# Side-chain edits in a minibinder against UPF0225 protein ETU37_19980

The target is the bacterial UPF0225 protein ETU37_19980.

Target sequence: MGEPCPCGSGGPYVACCDPLHDGGAAATAEALMRSRYAAYALDRTDYVFRTWHPRTRPDDLTSAPMTWLGLDVLRTEDGGPDDDTGVVEFVARYQGPRGVERVHEVSRFERRAGRWVYVDGVVS

Starting binder sequence: QSVEGMTKEQLEALEFQLLFAVAKKLGPKDLPIMKLISDYVEILVEDDDSVYSKEQKEEAKKMLNFFIKKFLN

Folding the sequences together gives this model.
């Protein structure tokens, strides 16, 4: 019961990213990254804002209403429950005007006041 | 509750609380007030005393205390 989580974890949204969108803290950098993807897919701009480190957050987070088609996490480096930094490499897909488009990014994460937040990434 | 005497970590934790509370009360897309809250916290957590004036720091304290009363009570 319940809709699949957009993050691709295999579980329903209410048991995956919903608790994080509702104020819970992600246990790992990967969980944070997946929850941010789900927030983009569900147009939860507040979550994108509050999980972006203020040092690196763009001044304007208004985004086009993309139709996200899937997420594949390729690797992680650190980012575990006892770490203070982490790296997640992923590919996300969305519906473009001429077909499926891809975003490939190596993203950096840090703890801020005990919570994982996105810092920045290298898109390729 | 007030921001006087809060550490950097306490101010950053307060920011998370305020941003979540704003989204709950005003909806997920009221980004101008979220940015204002975030900017005031950045003023108070800045380690370099030459970056922000005494007046800017006092305004940040006043406004964050107002937001605490408005959104966390």
């Amino acid at each position: 019961m319940g809709e699949p989580c957009p993050c691709g974890s295999g579980g329903p949204y209410v048991a995956c990213c919903d608790p994080l969108h509702d104020g819970g803290a992600a246990a790992t950098a990967e969980a944070l990254m997946r929850s941010r993807y789900a927030a983009y897919a569900l147009d939860r701009t507040d979550y994108v804002f509050r999980t972006w480190h203020p040092r690196t957050r763009p001044d304007d987070l208004t985004s086009a209403p993309m139709t996200w088609l899937g997420l594949d996490v390729l690797r992680t480096e650190d980012g575990g429950p006892d770490d203070d930094t982490g790296v997640v490499e992923f590919v996300a897909r969305y519906q473009g005007p001429r077909g499926v488009e891809r975003v490939h990014e190596v993203s950096r994460f840090e703890r801020r006041a005990g919570r994982w937040v996105y810092v920045d990434g290298v898109v390729s | 509750q007030s921001v006087e005497g809060m550490t950097k970590e306490q101010l950053e934790a307060l920011e998370f609380q305020l941003l979540f509370a704003v989204a709950k009360k005003l909806g997920p897309k009221d980004l101008p007030i979220m940015k204002l809250i975030s900017d005031y916290v950045e003023i108070l957590v800045e380690d370099d005393d030459s970056v922000y004036s005494k007046e800017q720091k006092e305004e940040a304290k006043k406004m964050l205390n107002f937001f605490i009363k408005k959104f966390l009570n």

Every structure and every change in binding described here comes from prediction, not measurement.

## Mutant 1

For this binder, changing Pro28 to Ile and Lys29 to Gln is predicted to hinder binding. The edits take a rigid proline and a positive charge out of a binder loop. Neither design can be placed reliably on the target, so contacts offer no explanation. The starting sequence remains the reference, the best design so far.

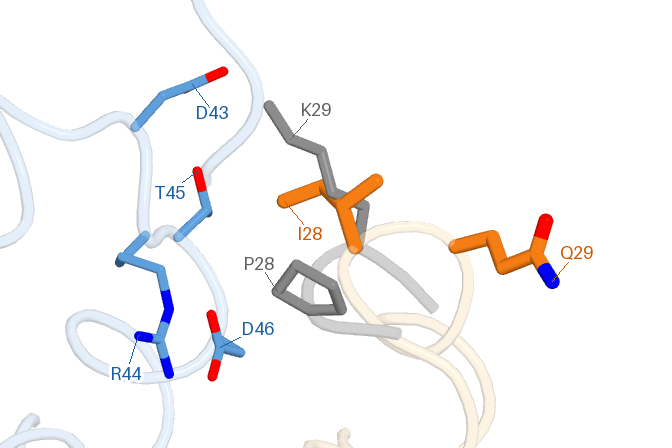
Pro28 to Ile and Lys29 to Gln, with old side chains in gray, new ones in orange, and target Asp43, Arg44, Thr45 and Asp46 in blue. In every panel, a dashed line is a polar contact in that particular model; the description keeps to bonds found in a majority of the models.

## Mutant 2

When Glu15 to Ala and Glu42 to Asp are modeled, the complex is destabilized. The binder loses a carboxylate from helix 1, and another in helix 2 loses reach. With the binding mode still uncertain, the cause cannot be traced, and both edits are dropped.

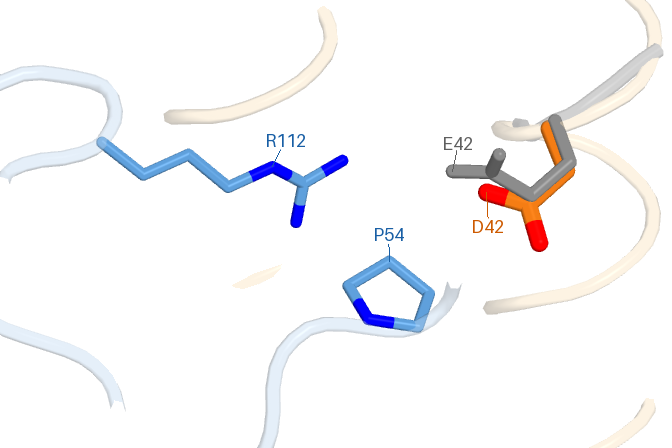
Glu42 to Asp, with target Pro54 and Arg112.

## Mutant 3

If Leu31 to Met and Ser38 to Thr are introduced, binding is expected to be compromised. Methionine is more flexible than the loop leucine, and threonine adds a branch close to the backbone of helix 2. No dependable complex shows which matters, and the reference stands.

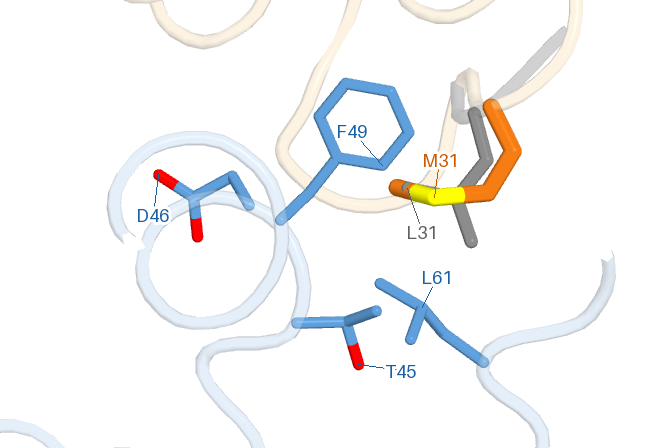
Leu31 to Met, with target Thr45, Asp46, Phe49 and Leu61.

## Mutant 4

Gln10 to Glu with Phe20 to Leu is flagged for a predicted affinity gain. The binder now adopts a well-defined position, with Leu20 in helix 1 resting against target Gly23, while binder Glu10 makes no lasting contact. Glycine leaves the target's backbone exposed, and leucine may fit there better than a broad ring, although the edits are not tested separately. Both enter the reference.

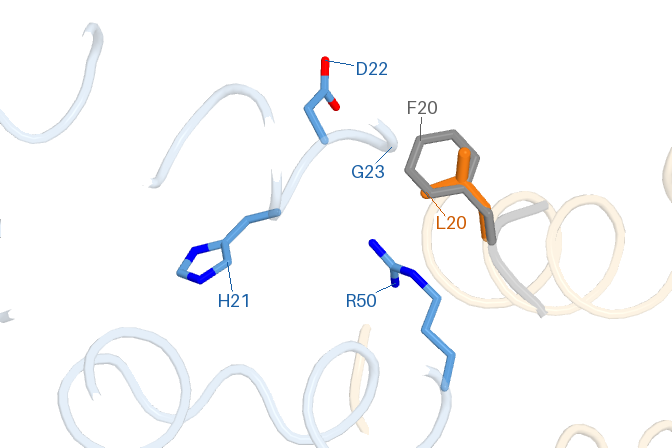
Phe20 to Leu, with target His21, Asp22, Gly23 and Arg50.

## Mutant 5

Judged against the reference, the mutant with Glu12 to Gly, Phe16 to Leu, Lys29 to Arg and Leu31 to His has a predicted hold that is neither firmer nor looser.

In the reference, binder Glu12 and Lys29 form salt bridges with target Arg112 and Asp43, respectively. Binder Phe16 lies against target Arg115 and Val117, and binder Leu31 against target Thr45 and Phe49. All these contacts disappear as the binder shifts. Its Arg29 grazes target Val123, and its Pro32, Leu36 and Asp39 meet target Met66, Pro97 and Arg98. The new arrangement may compensate for the old, but the edits are not kept.

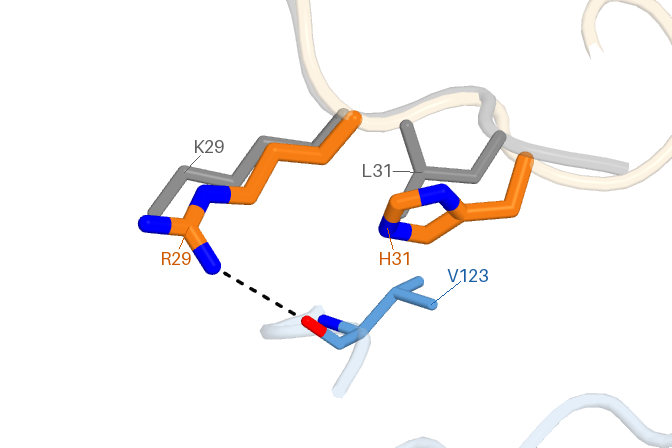
Lys29 to Arg and Leu31 to His, with target Val123 and the old binder superimposed on the new pose.

## Mutant 6

Combining Leu20 to His, Pro28 to Gln, Lys35 to Asn and Ser38 to Tyr is predicted to hinder binding greatly. In the reference, binder Leu20 and Pro28 touch target Gly23 and Asp46. Lys35 and Ser38 in helix 2 lie against target Phe49, and the serine hydrogen-bonds to target Arg57. The mutant has no reliable placement and is discarded. Tyrosine may be too large for the serine's niche, though any of the edits could contribute.

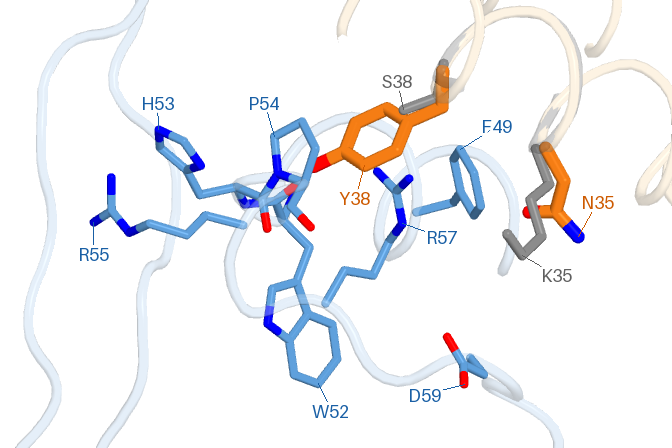
Ser38 to Tyr and Lys35 to Asn, overlaid on the earlier pose, with target residues including Phe49, Pro54, Arg57 and Asp59.

## Mutant 7

When Glu12 to Phe, Phe16 to Tyr, Lys35 to Glu and Ser38 to Asn are modeled, the complex is strongly destabilized. No clear binding mode survives. Phenylalanine cannot replace the salt bridge from binder Glu12 to target Arg112, and the helix 2 edits alter two neighbors of target Phe49. Either change could be costly, and the reference is retained.

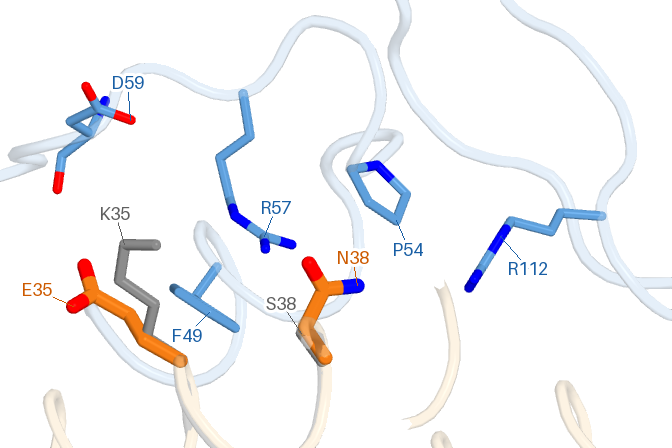
Lys35 to Glu and Ser38 to Asn, overlaid on the earlier pose, with target Phe49, Pro54, Arg57, Asp59 and Arg112.

## Mutant 8

If Pro28 to Thr and Ser50 to Glu are introduced, binding is expected to be much improved. Thr28, in the binder loop, keeps proline's packing and backbone-to-backbone hydrogen bond with target Asp46 and also reaches target Arg44. Binder Lys24 and Lys29 gain hydrogen bonds to the backbones of target Asp22 and Asp43, respectively.

Binder position 50 has no persistent contact before or after. Removing the proline ring may let the loop settle more closely, though a contribution from Glu50 cannot be excluded. Both edits are carried forward.

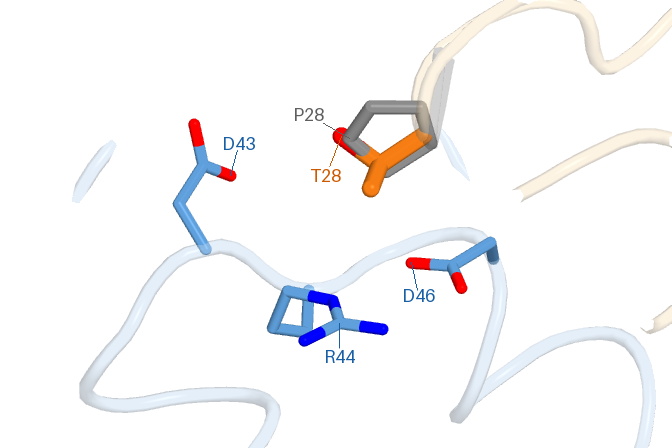
Pro28 to Thr, with target Asp43, Arg44 and Asp46.

## Mutant 9

Gln17 to Glu with Lys70 to Glu is flagged as making little difference to predicted affinity. These positions, in binder helices 1 and 3, do not steadily engage the target in either design, which may be why the extra negative charge is tolerated. The reference is unchanged.

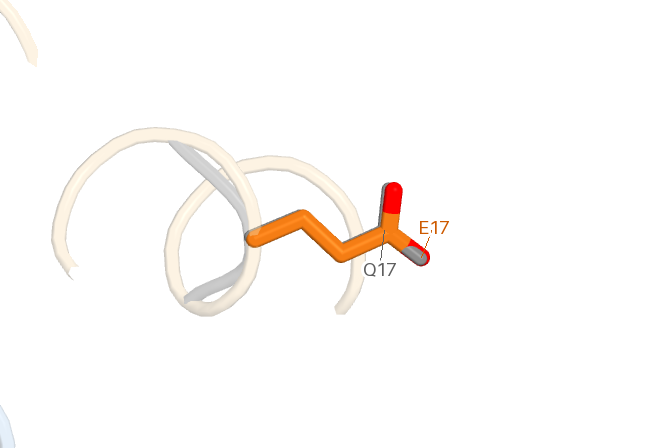
Gln17 to Glu, with no target residue near enough to draw.

## Mutant 10

Against the reference, the mutant with Leu19 to Tyr, Leu20 to Trp, Lys35 to Arg and Glu42 to Asp has a far looser predicted hold. Binder Leu19 normally fits against target Phe49 and Arg50, and Leu20 against target Gly23, so large rings may crowd this face of helix 1. Shortening binder Glu42 could also strain its salt bridge with target Arg112. The mutant yields no trustworthy complex to test these ideas and is set aside.

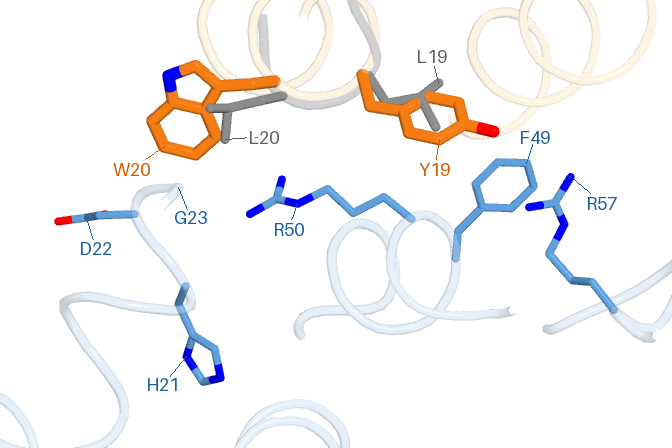
Leu20 to Trp and Leu19 to Tyr, with target residues including Gly23, Phe49 and Arg50.

## Mutant 11

For this binder, Glu9 to Lys with Met34 to Ala is predicted to hinder binding severely. Met34 in helix 2 spans target Asp46 and Phe49, both helical residues, whereas alanine reaches only Phe49. In helix 1, Lys9 merely brushes target Ala113, against which glutamate rests. Both edits thin the packing, so this mutant alone cannot divide the blame. It is rejected.

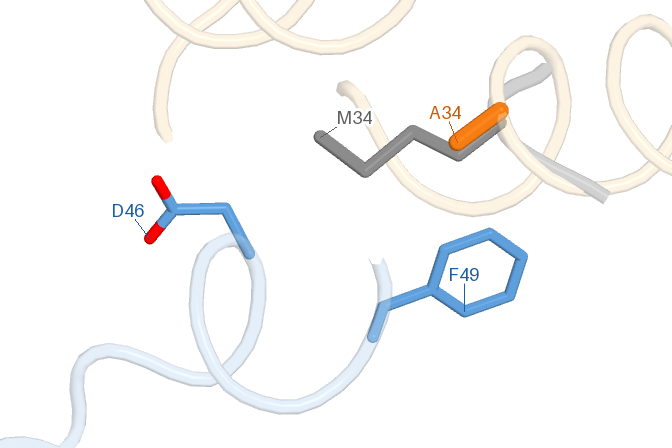
Met34 to Ala, with target Asp46 and Phe49.

## Mutant 12

When Leu26 to Tyr and Met34 to Ala are modeled, the complex is greatly destabilized. Binder position 26 has no steady partner in either form. Ala34 again falls short of target Asp46, and binder Lys29 loses its hydrogen bond to the backbone of target Asp43. Two large losses sharing one edit suggest that methionine's length matters. Neither edit is kept.

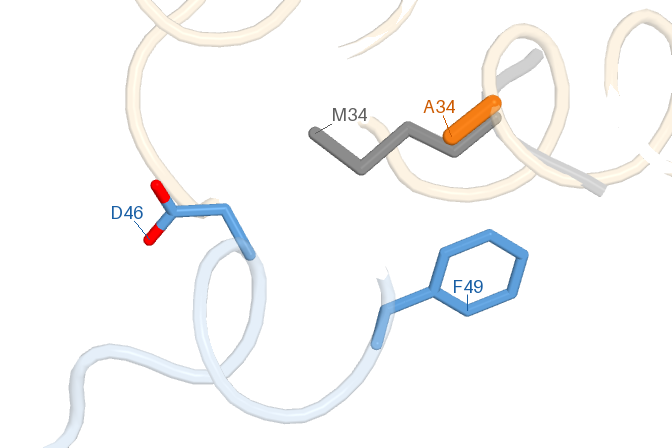
Met34 to Ala, beside target Asp46 and Phe49.

## Mutant 13

If Leu19 to Trp and Met34 to Val are introduced, binding is expected to be badly compromised. The original side chains meet target Phe49 from different binder helices. Tryptophan may overfill one side while short, branched valine underfills the other, but the mutant's position is too uncertain to confirm this. The reference stays.

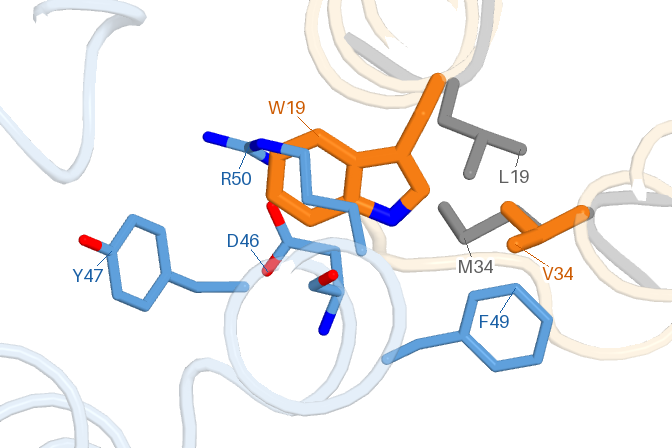
Leu19 to Trp and Met34 to Val, overlaid on the earlier pose, with target Asp46, Tyr47, Phe49 and Arg50.

## Mutant 14

The set of Leu20 to Glu, Lys24 to Asn, Lys29 to Trp and Ser38 to Arg is flagged for a large predicted affinity loss. It removes the binder lysines that engage target Asp22 and Asp43, puts an acid where leucine meets target Gly23, and sets a bulky cation where serine bonds to target Arg57. Poorer charge matching is a plausible cause, although no definite complex emerges. None of the edits is retained.

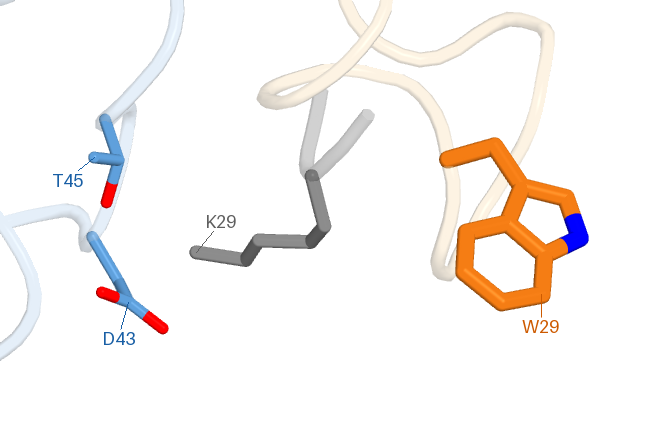
Lys29 to Trp, overlaid on the earlier pose, with target Asp43 and Thr45.

## Mutant 15

Judged against the reference, the mutant with Glu12 to Leu and Ser38 to Tyr is predicted to hold the target far more loosely. It has no settled placement and is dropped. Leucine cannot pair with the charge of target Arg112, and tyrosine may not fit beside target Phe49 and Arg57. Every larger replacement for binder Ser38 so far accompanies a loss, though always alongside other edits.

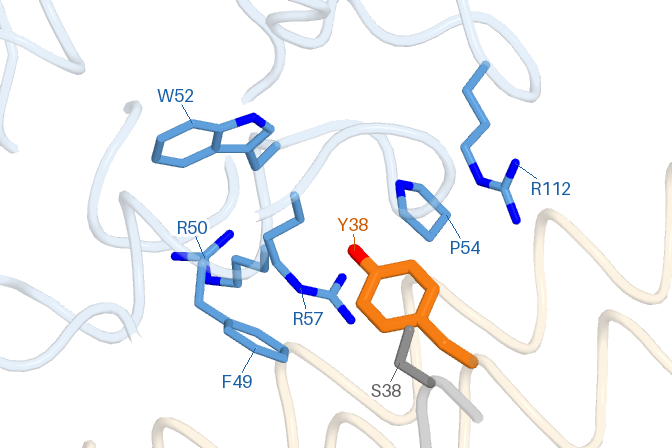
Ser38 to Tyr, with target residues including Phe49, Trp52, Pro54 and Arg57.

## Mutant 16

Phe16 to Leu with Leu31 to Glu is predicted to hinder binding sharply. In the reference, binder Phe16 lies against target Arg115, and Leu31 in the binder loop covers target Thr45 and Phe49. Burying a carboxylate there would probably be costly. Mutant 5 tolerates Leu16 and His31 in a shifted arrangement, but this mutant finds no convincing alternative and is discarded.

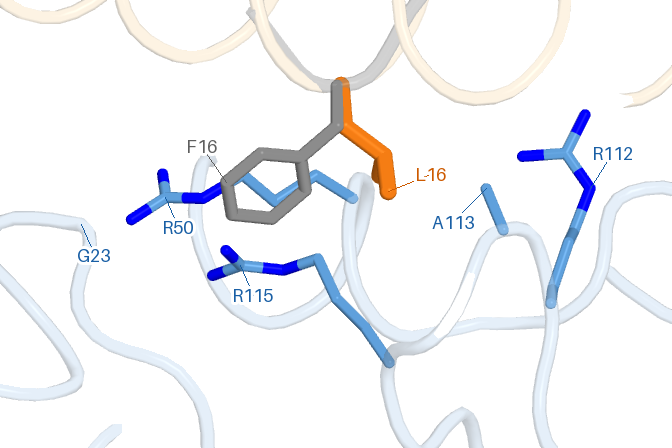
Phe16 to Leu, with target residues including Arg50, Arg112 and Arg115.

## Mutant 17

When Gln17 to Glu and Pro32 to Ser are modeled, the complex is stabilized. Neither position steadily touches the target before or after, but binder Leu31 gains contact with target Asp46. Since Glu17 is part of the neutral pair in mutant 9, the likelier explanation is that removing proline relaxes the start of helix 2, though this remains an inference. Both edits join the reference.

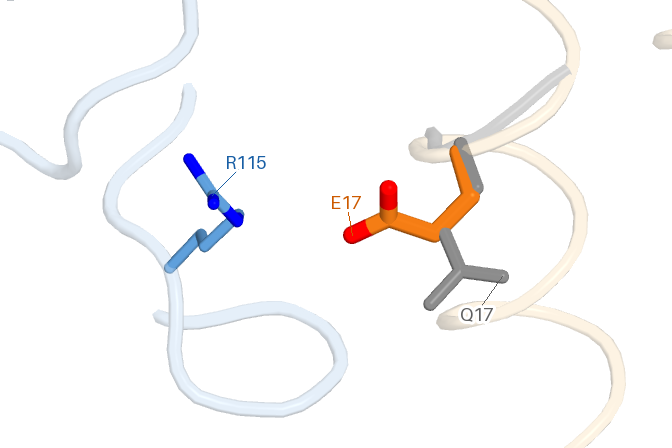
Gln17 to Glu, with target Arg115.

## Mutant 18

If Glu12 to Arg and Leu19 to Tyr are introduced, binding is expected to be heavily compromised. Arginine puts a like charge where binder Glu12 pairs with target Arg112, and tyrosine again enlarges the side chain facing target Phe49 and Arg50. Repulsion and crowding may both act, but the mutant cannot be positioned with confidence. The reference holds.

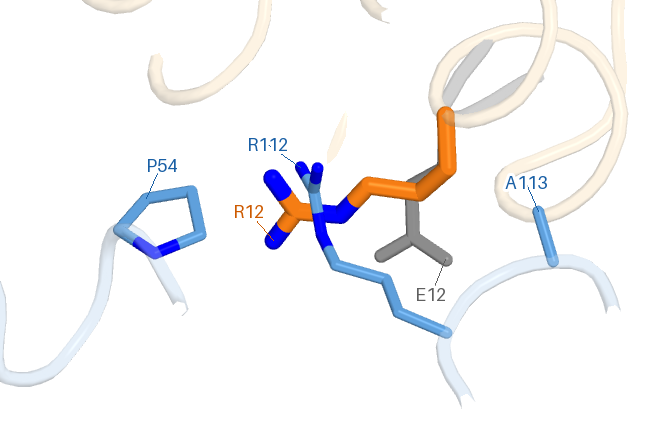
Glu12 to Arg, overlaid on the earlier pose, with target Pro54, Arg112 and Ala113.

## Mutant 19

The set of Glu9 to Lys, Leu36 to Gln, Asp39 to Leu and Lys70 to Glu is flagged for a predicted affinity gain. Binder Lys9 only skims target Ala113, and the other edited positions have no lasting contacts in either design. Binder Lys35 gains a hydrogen bond to the backbone of target Asp59. Meanwhile, binder Lys24 loses a salt bridge with target Asp22, and binder Leu31 and Glu42 part from target Asp46 and Pro54.

These mixed changes do not readily explain the gain. The tolerance of Lys9 does, however, further implicate Met34 to Ala in mutant 11. All four edits are kept.

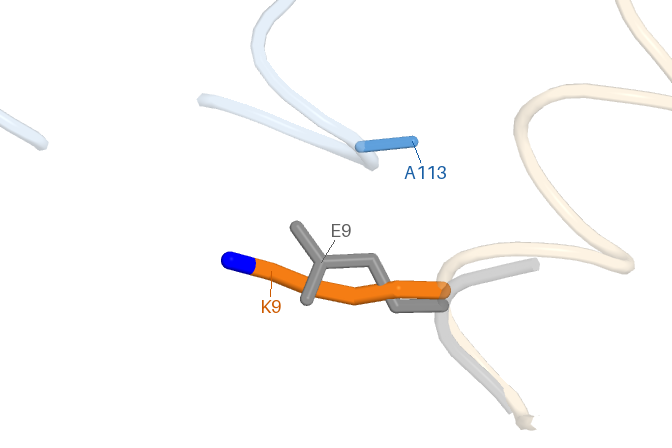
Glu9 to Lys, with target Ala113.

## The resulting design

Mutant 19 is the best design overall, accumulating the edits of mutants 4, 8, 17 and 19. Its interface is modeled with confidence, and its predicted binding is far better than that of the starting binder.

Final binder sequence: QSVEGMTKKELEALEFELLLAVAKKLGTKDLSIMKQISLYVEILVEDDDEVYSKEQKEEAKKMLNFFIKEFLN

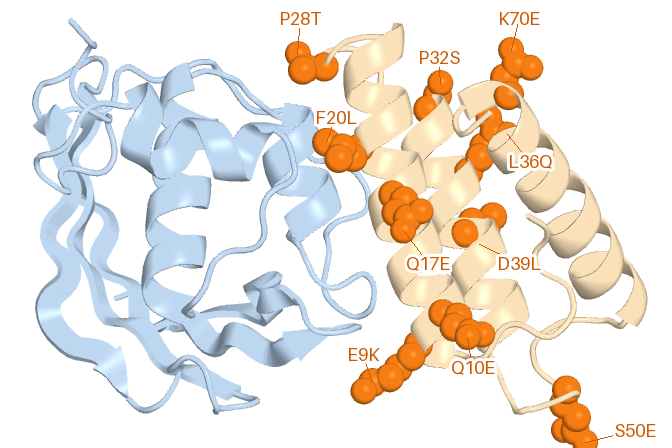
The whole final complex, with the target in pale blue, the binder in pale orange, and side chains that differ from the start as orange spheres.

## What this target wants from a binder

The predictions favor a close-fitting collar around target Phe49, formed by binder Leu19, Leu31, Met34, Lys35 and Ser38. They suggest medium aliphatic side chains at 19 and 31, a long one at 34 that also reaches target Asp46, lysine at 35 to reach the backbone of target Asp59, and a small hydroxyl side chain at 38 for target Arg57.

Along binder helix 1, the favored design pairs Glu12 and Glu15 with target Arg112 and lays Phe16 against target Arg50 and Arg115. Binder Leu20 and Ala23 rest on target Gly23 and Asp46, while binder Lys24 hydrogen-bonds to the backbone of target Asp22. In the following loop, Thr28 meets target Arg44 and Asp46. Replacing the prolines at binder positions 28 and 32 with small polar residues accompanies predicted gains.

The predictions argue against aromatic rings at binder positions 19 and 20, short side chains at 34, larger ones at 38, and acids at 20, 31 or 35. Losing the acid at 12 is tolerated only in a shifted binding mode. Because every mutant combines edits, these preferences are inferences from the series as a whole.